The target was a RidA family protein from Actinomycetes.

Target sequence: MTITHINASAGATLTPAVVVGDLVYTAGQVGIDPTTGATPDDFAAEVELALEALESVLADAGSDLSSIVKASCFVTDISLVPVFNEVYRARIPEPRPARSTIEARLVPPYRFEIEVVARVRTATERRP

Starting nanobody (VHH) binder, numbered sequentially along the chain: EVQLVESGGGLVQPGGSLRLSCTTSTSDYELIFNGWYRQAPGKQRELVASITFIARIYYADSMKGRFTISRDNARNTVFLEMNNLTTEDTAVYYCNARILNPKGTEKDYWGQGTQVTVSS

Modelled complex:
């Protein structure tokens, strides 16, 4: 079974995505605005950015948001889950993956983090 | 102390290429973001390209397909490969790094800039 490190770099603490066979394991994604490096005050915007980062990492590994099989989600405050769910349902297509959500202290300033296991797409399985 | 050192600027003819580099002087900090910005005479500084610690990349619309950002984490160096340059690309190019210090606070650092001049 082949293990491929996507976007690995010498000296980096983590690898953005690792492919094992036809499965993709992603690092935790957080809401960083790619144009400023900052995290927005608006929590919904933070979740949007994290999901955009997730989509980007999956694409680099030959996957996408519709190919997720398991999502592990972390919030700093469980009261944030309703807003998280609203954004999540808008971005993650049905049928949605298995999911766990827990409250945890995260590296400041992040209030939300997500990591997933997804399937790699093949060209014959991908719809245009 | 965190310092950014840019290099690779210079004079180039239209259609030419340049590779800019920017090295961060410390490894004690967690780098979360690098940006390349530019400022042409009489204009505001604008983002050209950026890369995060998870290798998520952004390009401003006018640079798509011509510029490539990359990073060597072992050397704490970010690069900007600029191809098919035009006179509109003439500017001072600035390196930016957003760094999380060991106490968990983050700060932006800027290089002094490197001049890129595209002229026949």
């Amino acid at each position: 079974m082949t293990i491929t490190h996507i976007n690995a770099s010498a000296g980096a603490t983590l690898t953005p995505a690792v492919v094992v066979g036809d499965l993709v394991y992603t690092a935790g994604q957080v809401g960083i605005d790619p144009t400023t490096g900052a995290t927005p005050d608006d929590f919904a915007a933070e979740v949007e950015l994290a999901l955009e980062a997730l989509e980007s990492v999956l694409a680099d590994a030959g996957s996408d948001l519709s190919s997720i099989v398991k999502a592990s989600c972390f919030v700093t405050d469980i009261s944030l889950v309703p807003v998280f769910n609203e954004v999540y349902r808008a971005r993650i297509p049905e049928p949605r993956p298995a999911r766990s959500t827990i409250e945890a202290r995260l590296v400041p300033p992040y209030r939300f983090e997500i990591e997933v296991v997804a399937r790699v797409r093949t060209a014959t399985e991908r719809r245009p | 102390e965190v310092q950014l050192v840019e290099s690779g600027g210079g004079l180039v003819q239209p259609g030419g290429s340049l590779r800019l580099s920017c090295t961060t002087s410390t490894s004690d900090y967690e780098l979360i973001f690098n940006g390349w910005y530019r400022q042409a005479p009489g204009k505001q500084r604008e983002l050209v390209a950026s890369i995060t610690f998870i290798a998520r990349i952004y390009y401003a619309d006018s640079m798509k397909g011509r510029f490539t950002i990359s990073r060597d984490n072992a050397r704490n160096t970010v690069f900007l490969e600029m191809n098919n340059l035009t006179t509109e690309d003439t500017a001072v190019y600035y390196c930016n790094a957003r760094i999380l210090n060991p106490k968990g606070t983050e700060k932006d650092y800027w290089g002094q800039g490197t001049q890129v001049t595209v002229s026949s």

All structures and binding outcomes described here were predicted from modelled interfaces, and none was measured.

## Design 1: p.Arg56Ser + p.Arg98His

In the starting binder, the first parent sequence, CDR2 Arg56 lay against target Pro34 and Ala53. CDR3 Arg98 contacted target Gly37 and Ala38 and hydrogen-bonded to the Gly37 backbone. The bottom line on the pair was much poorer predicted binding, and neither substitution was kept. The variant could not be placed reliably on the target. Shorter side chains may have lacked the necessary reach, but the two effects could not be separated.

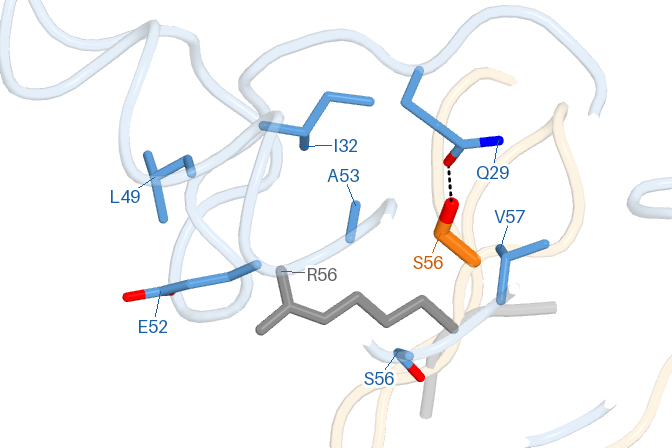
The p.Arg56Ser substitution near target Ile32, Glu52 and Ala53, with the old side chain in gray, the new one in orange and target residues in blue. Each close-up shows one of several predicted models, with close polar atoms joined by dashes; the text goes by what most predictions agree on, which may be fewer bonds.

## Design 2: p.Tyr58Leu

Tyr58 in CDR2 rested on target Pro34 and Thr35. With leucine there, the binder ended up binding about as well as before in the model, and tyrosine was retained. Leu58 covered the same residues, suggesting that a nonpolar surface sufficed without the ring or hydroxyl.

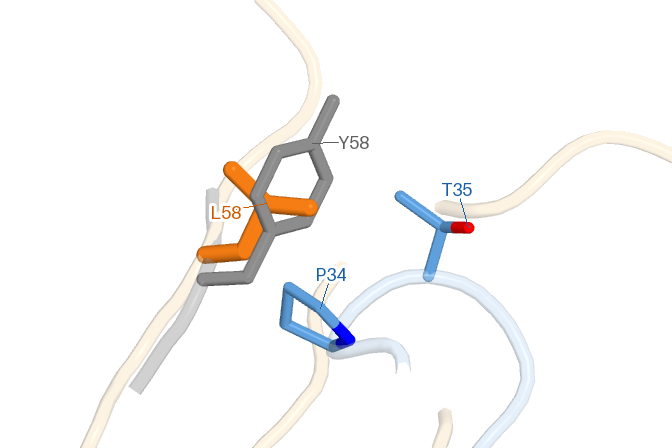
The p.Tyr58Leu substitution beside target Pro34 and Thr35.

## Design 3: p.Phe53Met

Phe53 in CDR2 leaned on target Ile32. Methionine, when placed in the parent sequence, seemed inconsequential for predicted binding and was not adopted. Met53 only grazed target Ile32, although its long, flexible, nonpolar side chain may have been an adequate stand-in for the ring.

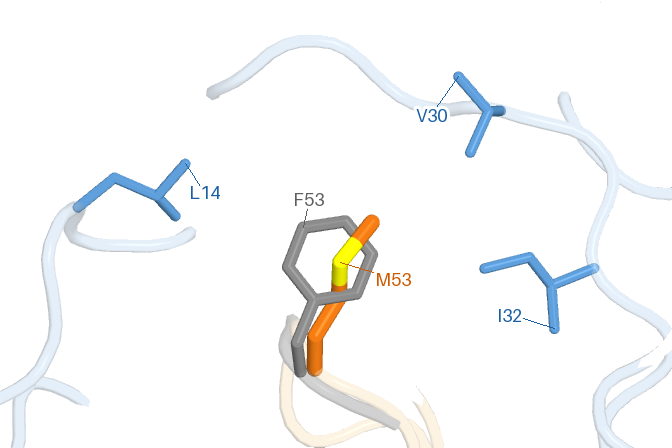
The p.Phe53Met substitution near target Leu14, Val30 and Ile32.

## Design 4: p.Ala55Gly + p.Ile57Arg

Within CDR2, Ala55 brushed target Asn7 and Pro16, while Ile57 had no persistent partner. The computed binding verdict on the pair was favorable, and this design became the parent sequence. Gly55 stayed in light contact with those residues and target Val57. Arg57 lay along target Asn7 and hydrogen-bonded to it, and binder Ile54 gained contact with target Val30. Longer polar reach at 57 or a more pliable backbone at 55 could have helped, but neither substitution was tested alone.

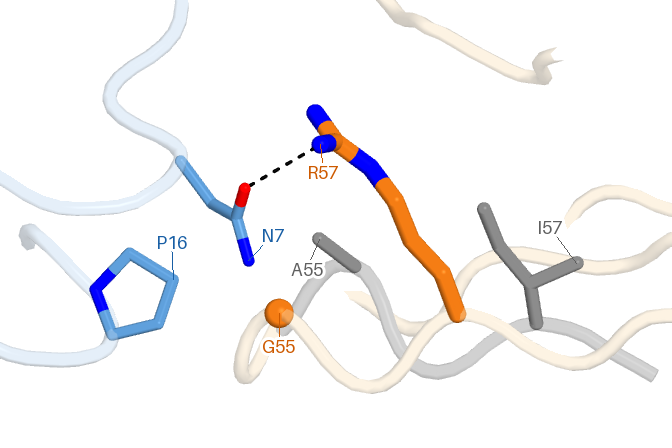
The p.Ala55Gly + p.Ile57Arg substitutions near target Asn7 and Pro16.

## Design 5: p.Arg98Gly

Arg98 in CDR3 lay over target Gly37 and Ala38, hydrogen-bonding to the Gly37 backbone. The glycine variant was expected to show far weaker binding than the parent sequence and was discarded. No dependable bound arrangement emerged. Removing the side chain presumably cost an anchor on this target loop, and glycine may also have loosened CDR3.

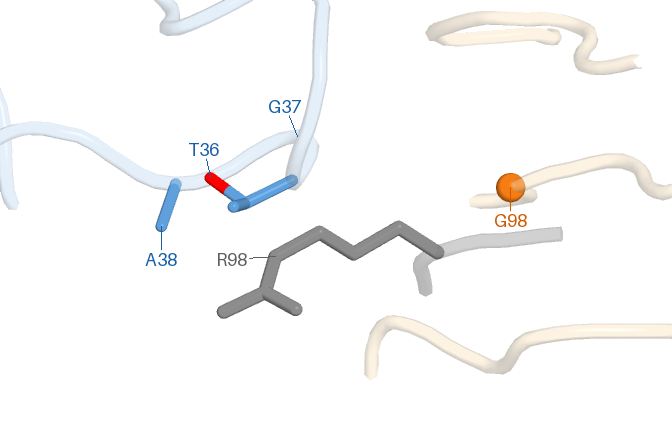
The p.Arg98Gly substitution beside target Thr36, Gly37 and Ala38.

## Design 6: p.Phe53Ile

In the current parent sequence, CDR2 Phe53 nestled against target Val30, Ile32 and Tyr110. The bottom line on isoleucine was poorer predicted binding, so phenylalanine stayed. Ile53 made no lasting contact. Binder Thr52 lost target Ile32, and binder Ile54 lost target Gln29 and Val30, although binder Ala74 gained target Ala10. Because methionine had been tolerated earlier, the likely problem was isoleucine's shorter, β-branched shape.

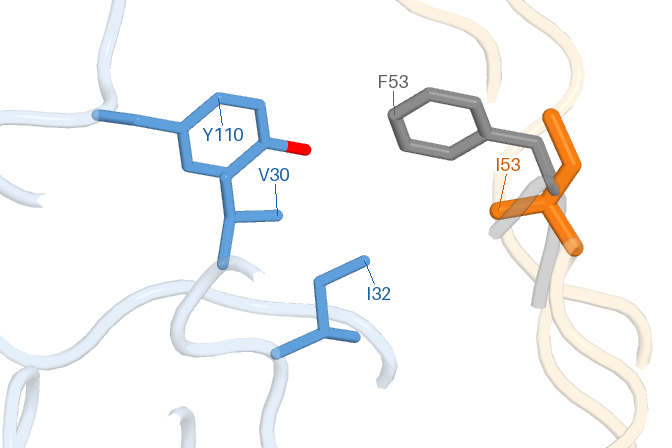
The p.Phe53Ile substitution near target Val30, Ile32 and Tyr110.

## Design 7: p.Phe33Met + p.Arg98Gln

Phe33 in CDR1 covered target Pro34, Thr36 and Gly37, next to the hold of CDR3 Arg98 on target Gly37 and Ala38. With both replaced, the binder ended up binding worse in the model, and the pair was dropped. Met33 no longer reached target Thr36. Gln98 kept contact with target Gly37 but not Ala38, and hydrogen-bonded to the Thr36 backbone instead. Binder Ile54 lost target Val30, and the hydrogen bonds from binder Asn73 and Ala74 to target Ser9 and Ala10 disappeared. The binder may have shifted as a whole, though neither substitution could be singled out.

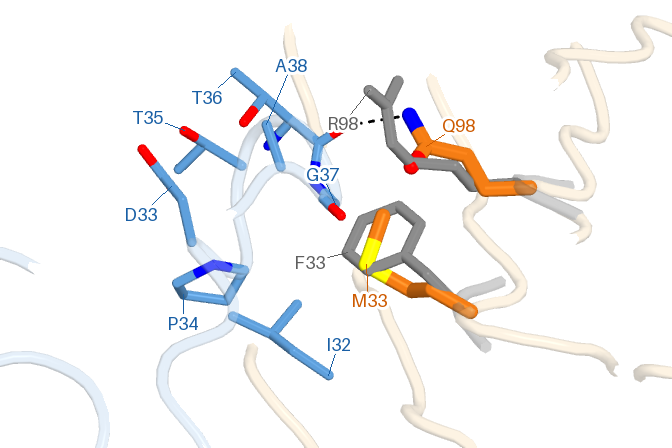
The p.Phe33Met + p.Arg98Gln substitutions along the target loop from Ile32 to Ala38.

## Design 8: p.Ile54Thr

Ile54 in CDR2 sat against target Gln29 and Val30. Threonine in the parent sequence appeared highly favorable to predicted binding and was carried forward. Thr54 hydrogen-bonded to target Gln29 through both side chain and backbone. In the binder framework, Arg71 and Asn73 gained backbone hydrogen bonds to target Ser9, and Ala74 met target Ala10. A smaller, hydroxyl-bearing residue probably suited the polar glutamine and let the binder settle closer.

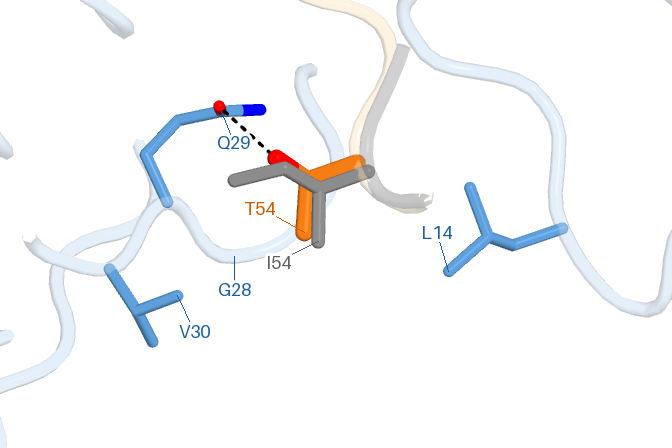
The p.Ile54Thr substitution near target Leu14, Gly28, Gln29 and Val30.

## Design 9: p.Arg57Gln

Arg57 in CDR2 now made only glancing contact with target Asn7, Ser56 and Asp60. The computed binding verdict on glutamine was strongly unfavorable, and arginine was retained. Gln57 still skimmed target Asn7 and Ser56, but not Asp60. Binder Arg56 lost its packing against target Glu52, and binder Asn73 its hydrogen bonds to target Ser9. The light contacts at 57 hardly explained so large an effect, although attraction between arginine and the acidic target surface may have contributed.

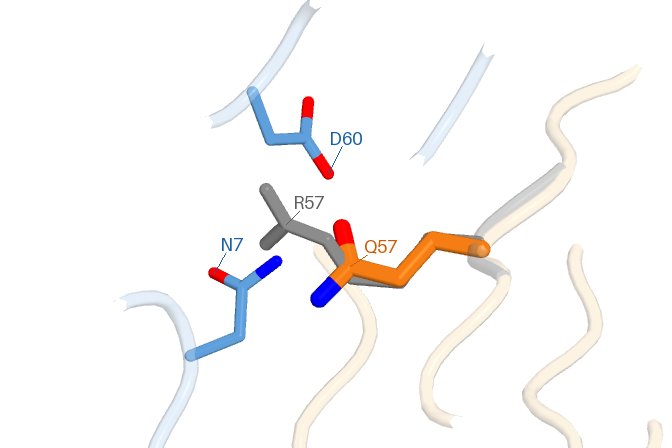
The p.Arg57Gln substitution near target Asn7 and Asp60.

## Design 10: p.Phe53Ser

The ring of CDR2 Phe53 lay among target Val30, Ile32 and Tyr110. The serine variant was predicted to bind more weakly than the parent sequence and was set aside. Ser53 made only faint contact with target Leu14 and Ile32, and a hydrogen bond from binder Arg57 to target Asn7 did not compensate. Together with the methionine and isoleucine results, this suggested a need for a nonpolar side chain with reach.

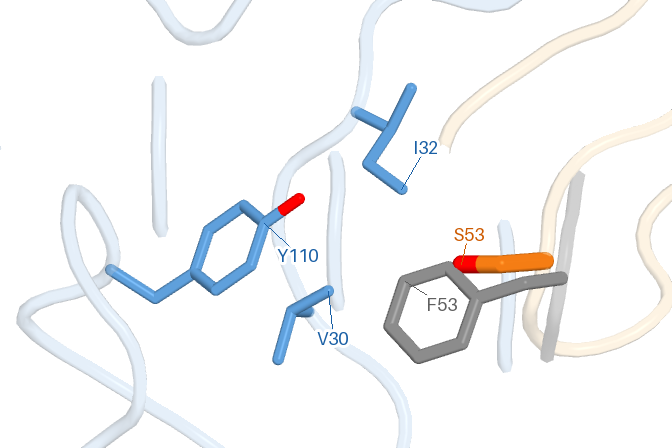
The p.Phe53Ser substitution near target Val30, Ile32 and Tyr110.

## Design 11: p.Thr52Leu

Thr52 in CDR2 abutted target Ile32. The bottom line on leucine was much poorer predicted binding, and threonine remained. Leu52 still contacted target Ile32, and binder Phe33 gained target Thr35. However, backbone hydrogen bonds were lost from binder Thr54 to target Gln29 and from binder Arg71 and Asn73 to target Ser9. The extra bulk probably propped the binder away from these partners.

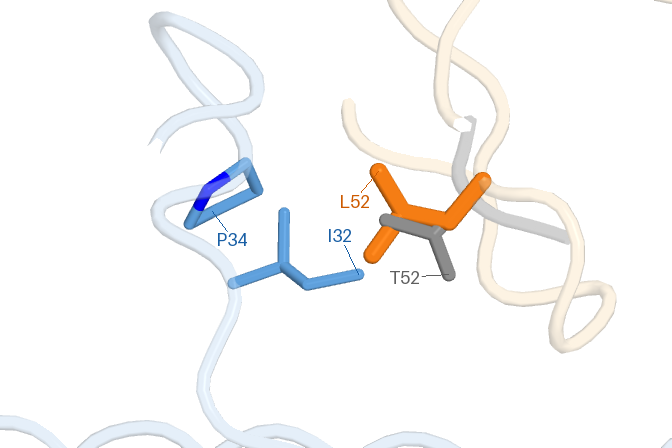
The p.Thr52Leu substitution beside target Ile32 and Pro34.

## Design 12: p.Arg98Asn

Arg98 extended from CDR3 to target Gly37 and Ala38 and hydrogen-bonded to the Gly37 backbone. With asparagine, the binder ended up binding far worse in the model, and the substitution was rejected. The position of the variant on the target was uncertain. Asparagine can donate hydrogen bonds, but like the other replacements tried here, it lacked arginine's length and full positive charge, either of which may have mattered.

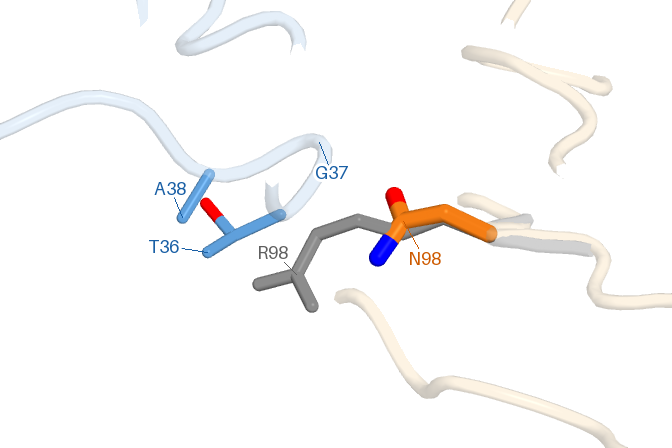
The p.Arg98Asn variant laid onto the earlier design's pose, beside target Thr36, Gly37 and Ala38.

## Design 13: p.Phe33Tyr + p.Arg56Tyr

Phe33 in CDR1 lay on target Pro34, Thr36 and Gly37. Arg56 in CDR2 contacted target Pro34, Glu52 and Ala53, forming a salt bridge with Glu52. Together, the tyrosines seemed inconsequential for predicted binding and were not adopted. Tyr33 preserved the old contacts and added a hydrogen bond to the target Pro34 backbone. Tyr56 gave up the salt bridge but kept the packing and extended it to target Ser56. Bulk at 56 may thus have mattered more than charge, unless a gain at one position masked a loss at the other.

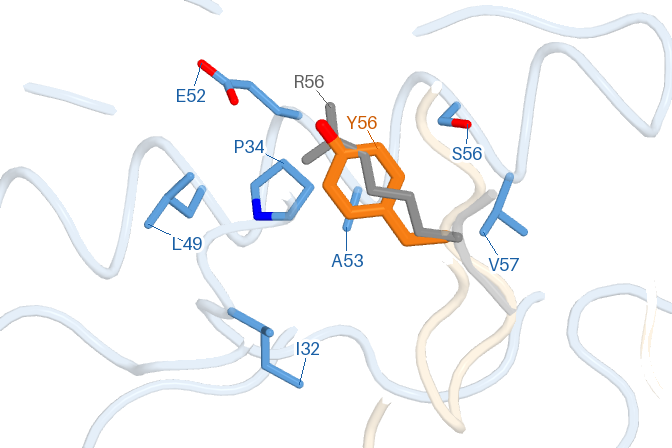
The p.Arg56Tyr substitution near target Pro34, Glu52, Ala53 and Ser56.

## Design 14: p.Leu100Arg

Leu100 in CDR3 lightly touched target Val107 and Pro108. The computed binding verdict on arginine was favorable, and this design became the parent sequence. Arg100 lay against target Tyr110 and hydrogen-bonded to it and to the Pro108 backbone, while binder Glu106 lost contact with target Pro109. The long side chain apparently reached polar groups that leucine could not engage.

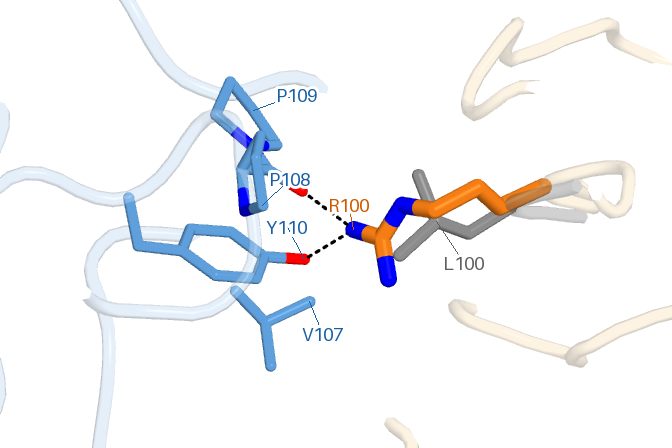
The p.Leu100Arg substitution beside target Val107, Pro108, Pro109 and Tyr110.

## Design 15: p.Phe33Leu

Phe33 in CDR1 spanned target Pro34, Thr36 and Gly37. The leucine variant was expected to bind on par with the parent sequence, which was left unchanged. Leu33 retained only target Pro34. Binder Ile32 gained contact with target Ile32, while binder Arg98 lost target Ala38. Covering the proline, as every residue tried at 33 did, may have been this position's main contribution.

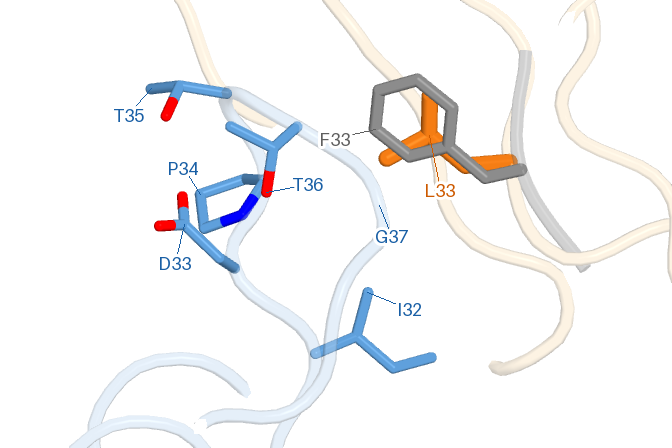
The p.Phe33Leu substitution along the target loop from Ile32 to Gly37.

## Design 16: p.Arg56Thr + p.Tyr58Leu

In CDR2, Arg56 lay against target Pro34, Glu52 and Ala53, and Tyr58 against target Pro34 and Thr35. The bottom line on the pair was much poorer predicted binding, and neither was kept. Leu58 preserved its contacts, but Thr56 merely grazed target Gln29, Pro34, Ala53 and Ser56. Binder Asn73 lost its hydrogen bonds to target Ser9, while binder Phe33 gained target Thr35. Since p.Tyr58Leu alone had been neutral in an earlier parent sequence, the short residue at 56 was the likelier cause.

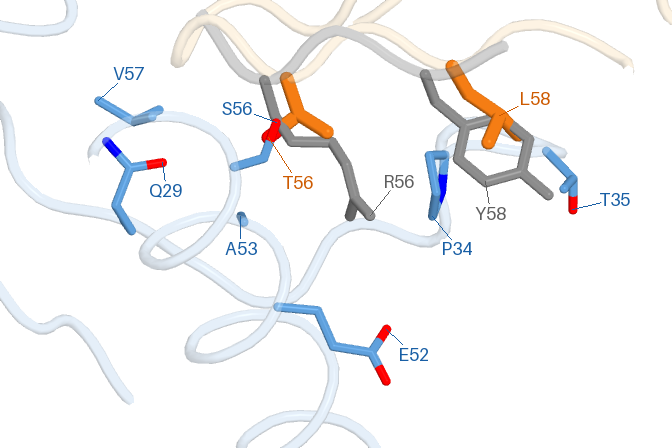
The p.Arg56Thr + p.Tyr58Leu substitutions near target Pro34, Thr35, Glu52 and Ala53.

## Design 17: p.Gly55Ile

Gly55 in CDR2 just brushed target Pro16 and Val57. With isoleucine, the binder ended up binding far worse in the model, and glycine was retained. Ile55 pressed against target Leu14 and Pro16. However, binder Thr54 and Asn73 lost backbone hydrogen bonds to target Gln29 and Ser9, respectively, and binder Arg56 lost target Glu52. A bulky, branched residue probably crowded the site or distorted CDR2.

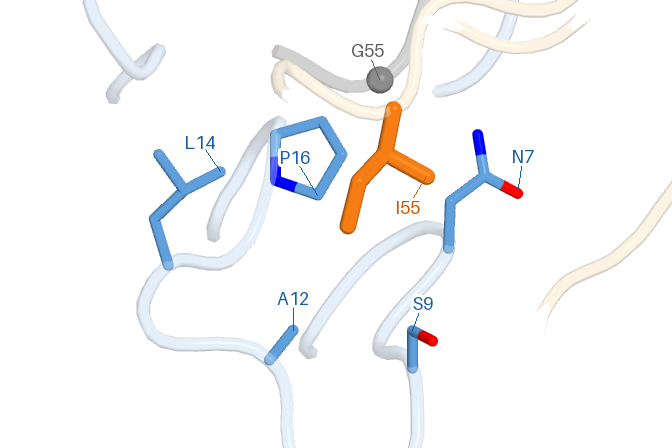
The p.Gly55Ile substitution near target Asn7, Leu14 and Pro16.

## Final sequence and target preferences

Design 14 was the best overall, carrying p.Ile54Thr + p.Ala55Gly + p.Ile57Arg + p.Leu100Arg. It was predicted to bind far better than the starting binder, with a confidently modelled interface.

Final sequence: EVQLVESGGGLVQPGGSLRLSCTTSTSDYELIFNGWYRQAPGKQRELVASITFTGRRYYADSMKGRFTISRDNARNTVFLEMNNLTTEDTAVYYCNARIRNPKGTEKDYWGQGTQVTVSS

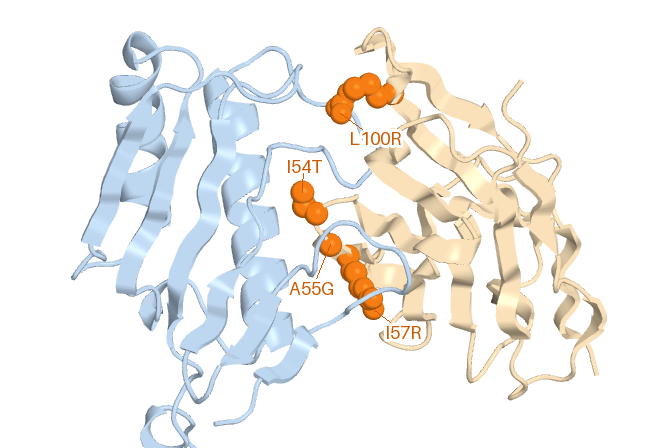
The final complex, with the target in pale blue, the binder in pale orange and side chains differing from the start as orange spheres.

The predictions favored a binder that enclosed the target loop from Gln29 to Ala38. Target Pro34 and Thr35 suited nonpolar cover from binder positions 33, 47 and 58, with leucine tolerated at 33 or 58. The exposed backbone of that loop took hydrogen bonds from binder Tyr37, Ser50 and especially Arg98, for which no adequate replacement was found.

In CDR2, the predictions favored compact threonine at 52, a far-reaching nonpolar residue at 53, threonine at 54 to pair with target Gln29, and glycine at 55. Position 56 appeared to need a large side chain against the target helix at Glu52 and Ala53. Arginine was preferred at 57, near target Asn7 and Ser56, and at CDR3 position 100, facing target Pro108 and Tyr110. Framework Arg71, Asn73 and Ala74 completed the interface by hydrogen-bonding to target Ser9 and Ala10.

The predictions argued against shortening residues 53, 57, 98 and probably 56, and against adding bulk at 52 or 55, where hydrophobic contact came at the expense of hydrogen bonds to target Gln29 and Ser9.